The binder covers a patch of strands, loops and short helical stretches on transcription initiation factor IIB (tfb) from Methanocaldococcus jannaschii. Tyrosines and small hydrophobic side chains lie here among amides and charged groups.

Target sequence: SVDYNEPIIIKENGEIKVVKIGELIDKIIENSENIRREGILEIAKCKGIEVIAFNSNYKFKFMPVSEVSRHPVSEMFEIVVEGNKKVRVTRSHSVFTIRDNEVVPIRVDELKVGDILVLAKELPNIEEDIEIDKKFSKILGYIIAEGYYDDKKIVLSYDYNEKEFINETIDYFKSLNSDITIYSKDLNIQIEVKNKKIINLLKKLRVKNKRIPSIIFKSPYEIKKSFIDGIFNGKDAKVFVSKELAEDVIFLLLQIKENATINKKSINDIEVYEVRRITNIYTNRKLEKLINSDFIFLKIKEINKVEPTSGYAYDLTVPNAENFVAGFGGFVLHN

The binder is a 123-residue nanobody, numbered sequentially rather than by an antibody scheme.

Starting sequence: QVQLVESGGGMVQPGGSLRLSCAASGFTFDNYGMSWVRRAPGKGPEWVSAIDLSGGMTYYADSVKGRFTISRDNAKNTLYLQMNSLKPEDTALYYCARSGHEYGYGWSGMIVWGQGTQVTVSS

Structure prediction before any mutation:
Amino acid sequence: SVDYNEPIIIKENGEIKVVKIGELIDKIIENSENIRREGILEIAKCKGIEVIAFNSNYKFKFMPVSEVSRHPVSEMFEIVVEGNKKVRVTRSHSVFTIRDNEVVPIRVDELKVGDILVLAKELPNIEEDIEIDKKFSKILGYIIAEGYYDDKKIVLSYDYNEKEFINETIDYFKSLNSDITIYSKDLNIQIEVKNKKIINLLKKLRVKNKRIPSIIFKSPYEIKKSFIDGIFNGKDAKVFVSKELAEDVIFLLLQIKENATINKKSINDIEVYEVRRITNIYTNRKLEKLINSDFIFLKIKEINKVEPTSGYAYDLTVPNAENFVAGFGGFVLHN
Amino acid sequence: QVQLVESGGGMVQPGGSLRLSCAASGFTFDNYGMSWVRRAPGKGPEWVSAIDLSGGMTYYADSVKGRFTISRDNAKNTLYLQMNSLKPEDTALYYCARSGHEYGYGWSGMIVWGQGTQVTVSS
């Protein structure tokens, strides 16, 4: 079972989003009219939710969830692998390792530092026809990462040296007959945009949540890539104060066949997350099935005992796969 | 040494008011935008408000618009947050932060923070 705060990408009612597994499962259990109990385990039926799981070809797909469960716990184990990817799981929970060129489950209490774990190298790239273009997608990413908007205006700030992106922003909003005001002092530029249609679109996309909208997770590769380029402002790395946005970005990177390393820092008890993109992903395996898989194989750096976030641990049943992807960095968990 | 020190927190009933202050030292205060950020128990940091270097442009999270007023006194190197009509959900540790941009908005470059002042709103 998995800790409350662990991120999981789901498909629900045609929407793709990243949620906390504990928040999802607690809501399903609390709204269920028929809870099954097996000892300390609370179980509810689940309909209309898909998660990412691998099939017999070692490829990830969205697959239906049949049941959700929770149970009380007093301890969790935080597993940290190369690139500082991490997940919190119970001692009896199984993750995946590789033995004799086969991907097999292994219990957390059997793990040691230096052991190899299976994580996601890439995730399914579901591409739907959408009504946003590459230019808007890039600006949208920047708005979510750095921007402000209210009922009247959008405000974006730039370093003076970002001339190409500044001009792209201005040209885009001019093409939409926007009211644009530019403020400059020293090395900084601020662009203020008034456009009621764009503000209404930002409201529809729920940009105030500062999360990646579902339409981006469902978009063509070039739209996803443009959105990511907007978040990172053309750089290799970005510092996030929002853990949730950093988690969204990691899952989106996996959809475009990129990866990341994570550097966590604490400033006056506030945690910030530096996410650094990696585009040169390769598997150090010789078997063709593993080379062609959606897996990356990473060493365990740390195994730490931690306290559970909610006093409960959480799990999903995926009947056709018996696994799912969760955690900060895309761990493969047995169910 | 760059330093930000918050004060003015405390316990208050719903509907009450508090005024937070942030004393800045070790840098040219009127060259930087400033922000207030809060962290409720069990939650991540939430941006609350920002103000540009001159005090002429102010920005607010939707959850505090109309109730909170950010201001600054550049002669005294001090940032303020007037909090009115306080609600239980405003309970948090409030941090003063120097913004990475002169106009005071954006998470980027927000690496100078105070230690925070606690605000508790309860019956």
């Amino acid at each position: 079972s998995v800790d409350y705060n662990e991120p999981i990408i789901i498909k629900e009612n045609g929407e793709i989003k990243v949620v906390k597994i504990g928040e999802l499962i607690d809501k399903i259990i609390e709204n269920s009219e028929n809870i099954r109990r097996e000892g300390i385990l609370e179980i509810a039926k689940c309909k209309g939710i898909e998660v990412i799981a691998f099939n017999s070809n070692y490829k990830f797909k969205f697959m239906p969830v049949s049941e959700v469960s929770r149970h009380p716990v007093s301890e969790m184990f935080e597993i940290v692998v190369e690139g500082n990817k991490k997940v919190r799981v119970t001692r009896s929970h199984s993750v995946f390792t590789i033995r004799d060129n086969e991907v097999v489950p292994i219990r957390v209490d059997e793990l040691k530092v230096g052991d190899i774990l299976v994580l996601a190298k890439e995730l399914p790239n579901i591409e739907e026809d959408i009504e946003i273009d590459k230019k808007f997608s890039k600006i949208l990413g920047y708005i979510i990462a750095e921007g402000y908007y209210d009922d009247k205006k959008i405000v974006l700030s730039y370093d003076y040296n970002e001339k190409e992106f500044i001009n792209e922003t201005i040209d885009y909003f001019k093409s939409l007959n926007s009211d644009i005001t530019i403020y400059s002092k020293d090395l900084n530029i601020q662009i203020e945009v008034k456009n009621k249609k764009i503000i209404n679109l930002l409201k529809k996309l729920r940009v105030k949540n500062k999360r990646i909208p579902s339409i981006i997770f469902k978009s063509p590769y070039e739209i996803k890539k443009s959105f990511i380029d907007g978040i990172f402002n053309g750089k290799d790395a970005k510092v996030f104060v929002s853990k949730e946005l950093a988690e969204d970005v990691i899952f989106l990177l996996l959809q475009i066949k990129e990866n990341a390393t994570i550097n966590k820092k604490s400033i006056n008890d506030i945690e910030v997350y530096e996410v650094r993109r990696i585009t040169n992903i390769y598997t150090n395996r010789k078997l063709e099935k593993l080379i062609n898989s959606d897996f990356i194989f990473l060493k365990i750096k740390e195994i730490n005992k931690v306290e559970p976030t909610s006093g409960y641990a959480y799990d999903l049943t995926v009947p056709n796969a018996e696994n799912f992807v969760a955690g900060f960095g895309g761990f493969v968990l047995h169910n | 040494q760059v330093q930000l020190v918050e004060s003015g927190g405390g316990m208050v009933q719903p509907g009450g008011s508090l005024r937070l202050s942030c004393a800045a030292s070790g840098f040219t205060f009127d060259n930087y935008g400033m922000s207030w950020v809060r962290r409720a128990p069990g939650k991540g940091p939430e941006w609350v408000s920002a103000i540009d270097l001159s005090g002429g442009m102010t920005y607010y999270a939707d959850s505090v618009k109309g109730r909170f007023t950010i201001s600054r006194d550049n002669a005294k190197n001090t940032l303020y947050l007037q909090m009115n009509s306080l609600k239980p959900e405003d309970t948090a540790l409030y941090y003063c932060a120097r913004s990475g941009h002169e106009y005071g908005y954006g998470w980027s470059g927000m690496i100078v923070w105070g230690q925070g002042t606690q605000v508790t709103v309860s019956s």

All structures and binding outcomes here are computed, not measured.

At the start, the binder's CDR2 and CDR3 share the target segment from Tyr183 to Gln190 and also reach the region from Glu146 to Tyr148. Its framework extends the interface to target Lys208 and the stretch from Ile267 to Ile270. Each mutant is compared with the reference, meaning the best design so far.

For the M57E mutant, we'd expect weaker binding than the reference's. Binder Met57, in CDR2, rests against target Tyr183. The glutamate version cannot be placed reliably, so its contacts are unknown. A carboxylate is plausibly a poorer partner for that ring, and target Glu192 nearby may repel it.

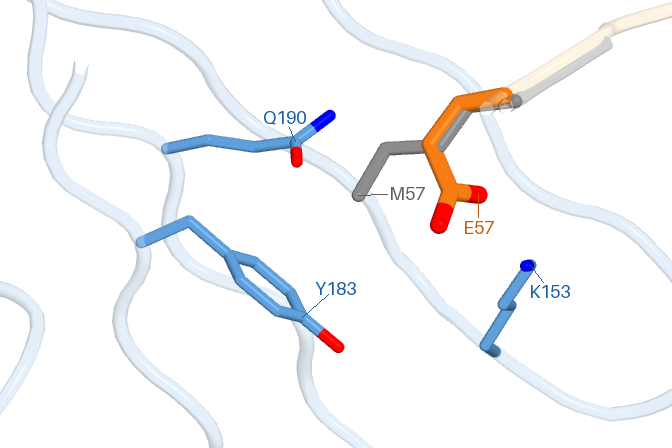
M57E is shown with the old side chain in gray, the new one in orange, and target Lys153, Tyr183 and Gln190 in blue. Dashes in these pictures mark polar contacts in a single prediction; a bond that most other predictions lack is treated as absent in the text.

Next to the reference, the M57S mutant is predicted to bind worse. It also yields no trustworthy structure. Serine adds no charge, but it is probably too short to replace methionine against target Tyr183. The starting design remains the reference.

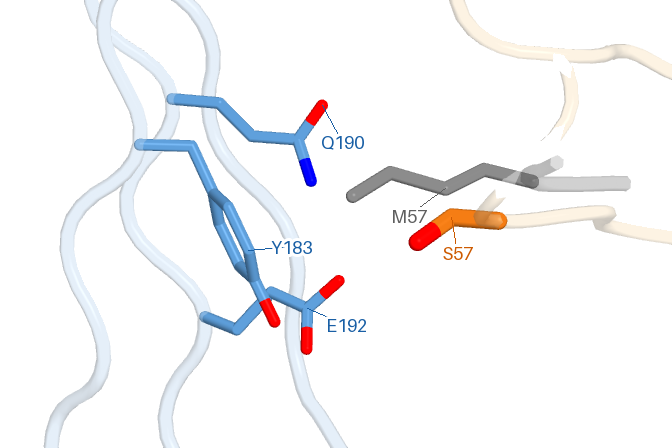
M57S is shown with target Tyr183, Gln190 and Glu192.

The mutation modeled here is M57K, and it appears to enhance binding. Lysine keeps the packing against target Tyr183 and adds a salt bridge to target Glu192. Elsewhere, binder Tyr95 loses its hydrogen bond to the backbone of target Asn268, and binder Tyr103 comes off Tyr183. A long, flexible chain with a positive tip seems to outweigh those losses by serving both the ring and the acid. This mutant becomes the reference.

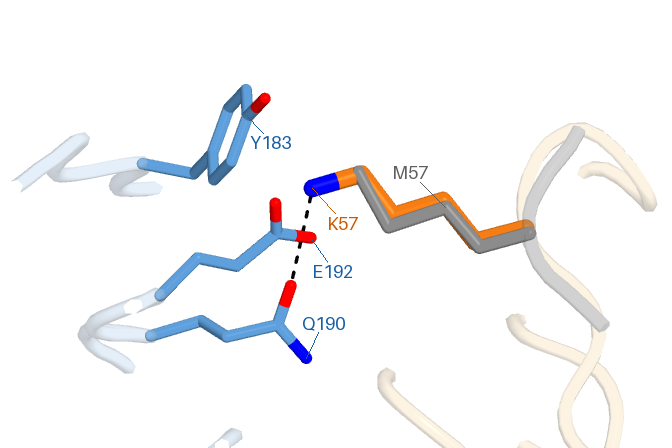
M57K is shown with target Tyr183, Gln190 and Glu192.

I'd call Y59F a large loss for predicted binding. Binder Tyr59, in CDR2, lies against target Tyr148 and Val155 and hydrogen-bonds to Gln190. Phenylalanine lacks only the hydroxyl, which suggests that this bond matters, though there is no dependable model of the mutant complex to confirm it.

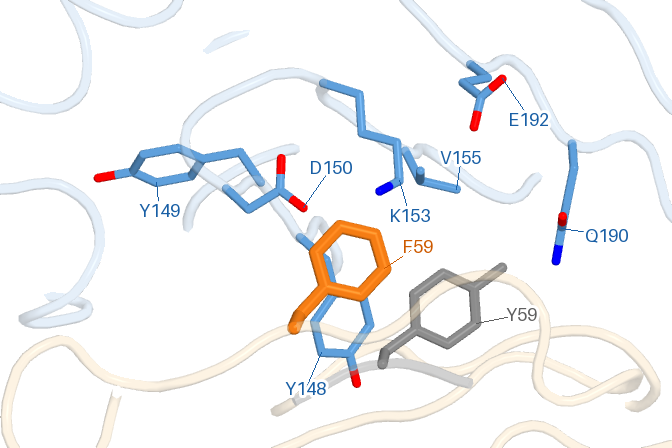
Y59F is shown among target residues including Tyr148, Val155 and Gln190.

With Y103G, we'd expect binding to be weaker than the reference's. Binder Tyr103, in CDR3, packs against target Asn188 and Gln190, whereas glycine meets them through hydrogen bonds from its own backbone. Some contacts appear elsewhere, including a bond from the backbone of binder Asp30 to target Lys185. However, binder Tyr59 loses its bond to Gln190, and binder Lys65 lets go of target Tyr148 and Asp150. Removing the ring probably costs packing and loosens the loop.

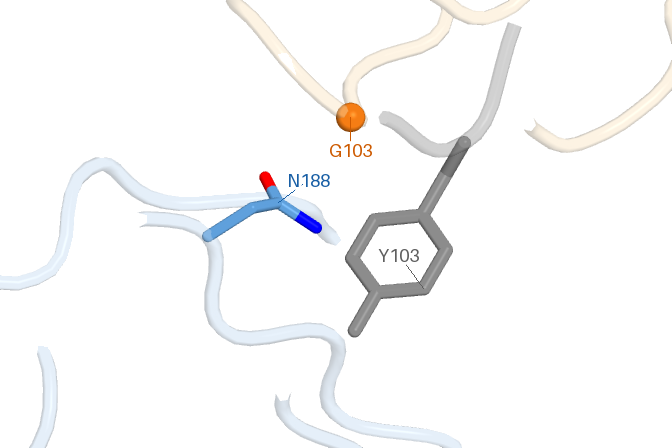
Y103G is shown beside target Asn188, with the old binder laid onto the new pose.

Compared with the reference, the K57W mutant is predicted to bind far worse. Tryptophan cannot form lysine's salt bridge to target Glu192, and its rigid bulk may fit poorly beside target Tyr183. The mutant's placement is too uncertain to check that idea. Lys57 stays.

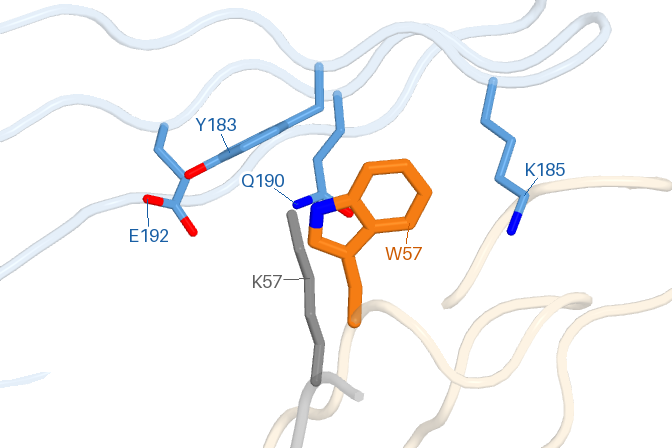
K57W is shown with target Tyr183, Lys185, Gln190 and Glu192.

When Y59H is modeled, it appears to impair binding severely. No convincing bound arrangement emerges. Histidine can form hydrogen bonds, but its shorter side chain may be unable to reach target Gln190 while covering Tyr148 and Val155. Together with Y59F, this suggests that the site needs both tyrosine's ring and its hydroxyl.

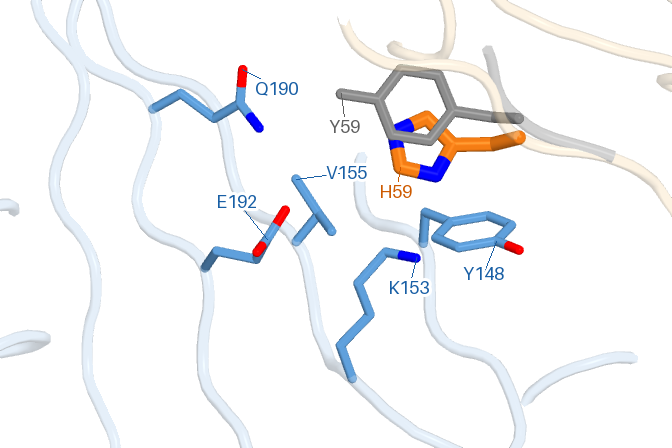
Y59H is shown among target residues including Tyr148, Val155 and Gln190.

I'd count Y103Q as a loss for computed binding. Where tyrosine packs against target Asn188 and Gln190, glutamine hydrogen-bonds to target Ser157 and Asn188 and leans on Ser157 and Gln190. Binder Asp30 gains a salt bridge to target Lys185, but binder Trp47 and Lys65 lose their contacts with target Tyr148, and Lys65 also loses its salt bridge to target Asp150. As with glycine, new polar contacts do not seem to make up for the ring.

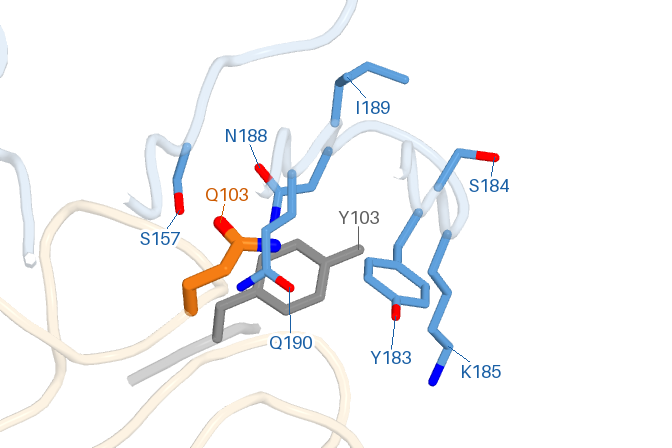
Y103Q is shown among target residues including Ser157, Asn188 and Gln190.

For the Y103W mutant, we'd expect slightly stronger binding than the reference's. Tryptophan keeps the packing against target Asn188 and Gln190 and extends it to Tyr183 and Lys185. The broader ring covers more of this segment, which may account for the small gain. The reference now carries M57K and Y103W.

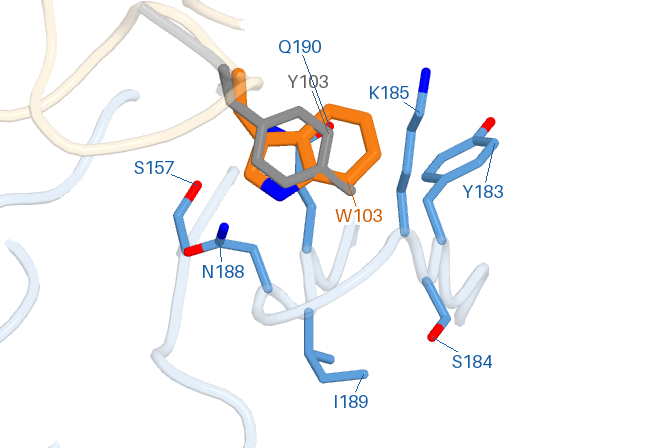
Y103W is shown among target residues including Tyr183, Lys185, Asn188 and Gln190.

Next to the reference, the W107M mutant is computed to bind worse. Binder Trp107, in CDR3, sits against target Val241 while its backbone hydrogen-bonds to target Glu146. Methionine keeps only the Val241 contact. Binder His101 picks up a bond to Glu146, while binder Lys57 trades its hydrogen bond to target Tyr183 and its salt bridge to Glu192 for a bond to Gln190. The large ring may help seat the binder in a way that a flexible chain cannot.

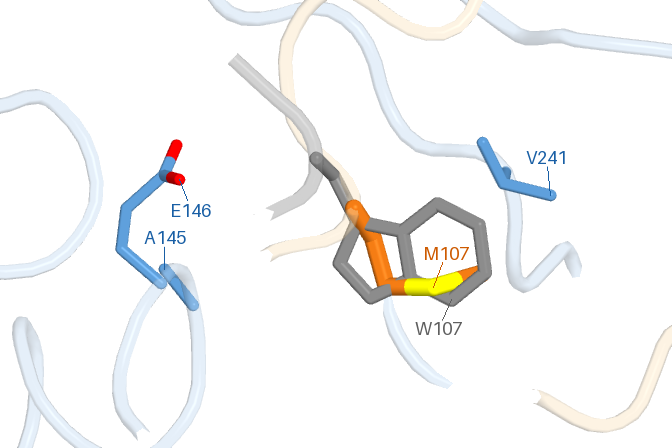
W107M is shown with target Ala145, Glu146 and Val241.

The mutation modeled in this case is L53F, and it appears to enhance binding greatly. At this CDR2 position, leucine and phenylalanine both rest on target Lys185. Binder Glu102 shifts its packing from target Asn188 to Lys185 and bonds to the backbone of Asp186. Binder Trp103 gains a bond to the backbone of Asn188, while binder His101 leaves target Ser157. A flat ring may support the lysine's hydrocarbon stem better and help CDR3 settle on that loop, although the contacts at position 53 alone do not explain so large a gain. L53F joins the reference.

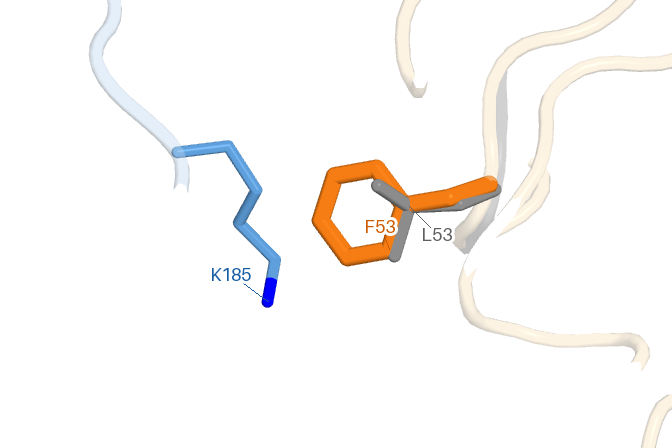
L53F is shown with target Lys185.

I'd call W103Q a heavy loss for predicted binding. In the current reference, binder Trp103 spans target Tyr183, Ser184, Lys185, Asn188, Ile189 and Gln190. Glutamine keeps the packing only at Ser184, Lys185 and Asn188, with hydrogen bonds to Gln190 and the Lys185 backbone. Binder Asp30 and Asn31 also bond to Lys185, but binder Tyr59 loses target Val155 and Gln190. Again, hydrogen bonds seem a poor exchange for broad aromatic contact.

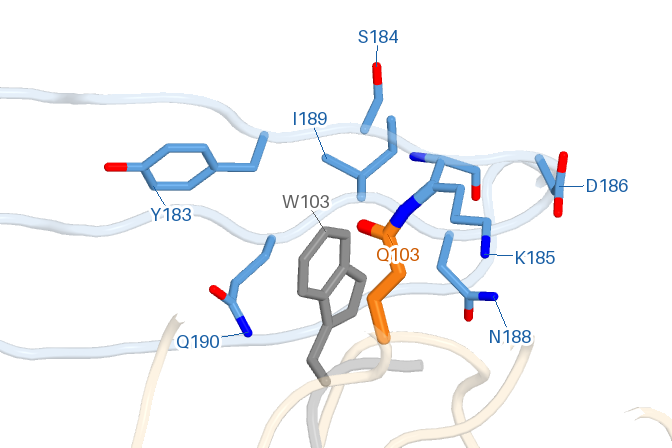
W103Q is shown among target residues including Ser184, Lys185, Asn188 and Gln190.

With W103L, we'd expect far weaker binding than the reference's. Leucine touches target Asn188, Ile189 and Gln190, and its backbone bonds to Gln190, but it gives up tryptophan's reach over Tyr183 to Lys185. The salt bridge from binder Lys57 to target Glu192 also disappears. Hydrophobic character alone appears insufficient here, and the size and flatness of the ring probably matter.

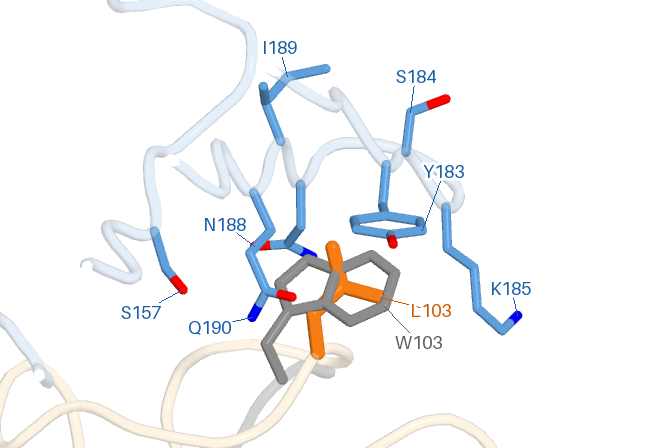
W103L is shown among target residues including Tyr183, Asn188, Ile189 and Gln190.

Set against the reference, the W107K mutant is predicted to bind far worse. Lysine keeps the backbone bond to target Glu146, packs against that residue and forms a salt bridge to target Glu162. It also abandons target Val241 and brings its charge close to target Lys235. Lost hydrophobic contact and charge repulsion plausibly outweigh the new ion pair, and Trp107 stays.

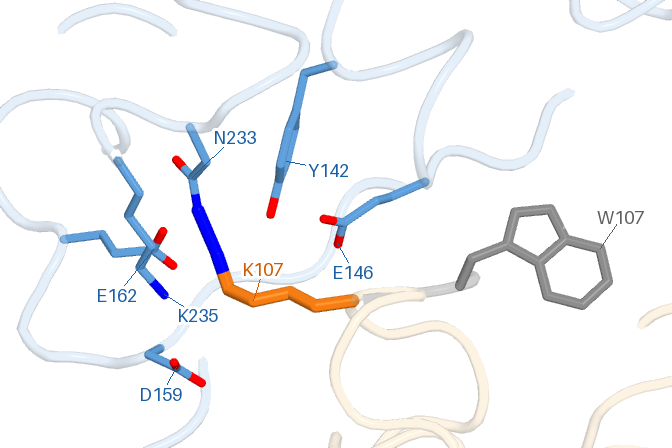
W107K is shown near target Glu146, Glu162 and Lys235, with the old binder laid onto the new pose.

The best design in the series carries L53F, M57K and Y103W. It is predicted to bind far better than the start, and its interface is modeled with confidence.

Final sequence: QVQLVESGGGMVQPGGSLRLSCAASGFTFDNYGMSWVRRAPGKGPEWVSAIDFSGGKTYYADSVKGRFTISRDNAKNTLYLQMNSLKPEDTALYYCARSGHEWGYGWSGMIVWGQGTQVTVSS

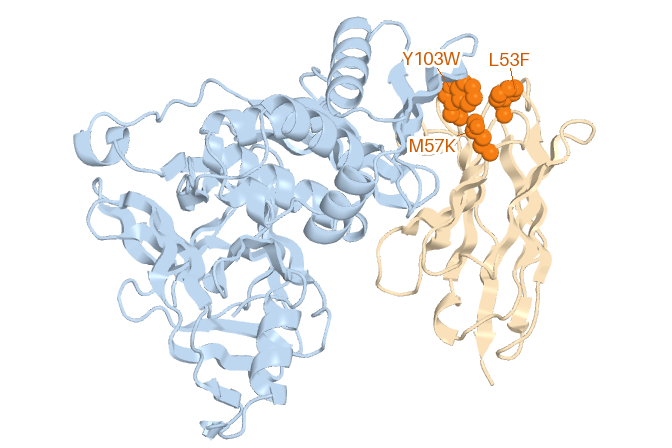
The whole final complex is shown with the target in pale blue, the binder in pale orange, and the L53F, M57K and Y103W side chains as orange spheres.

The predictions favor a binder that covers the target's Tyr183 to Gln190 segment with aromatic rings. Phenylalanine suits binder position 53, against target Lys185. Position 103 favors tryptophan, with tyrosine slightly behind. Position 57 does best with lysine, which can lie along target Tyr183 and reach Glu192. Position 59 favors tyrosine, for packing against target Tyr148 and Val155 and bonding to Gln190, and position 107 favors tryptophan against target Val241. Framework contacts, such as binder Asp62 with target Lys208 and binder Trp113 with target Ile267 and Ile270, complete the modeled interface, though no mutant tests them.

The predictions argue against acidic, very short or bulky side chains at binder position 57, against losing the tyrosine hydroxyl at 59, and against nonaromatic replacements at 103 or 107, even when these bring new hydrogen bonds or salt bridges.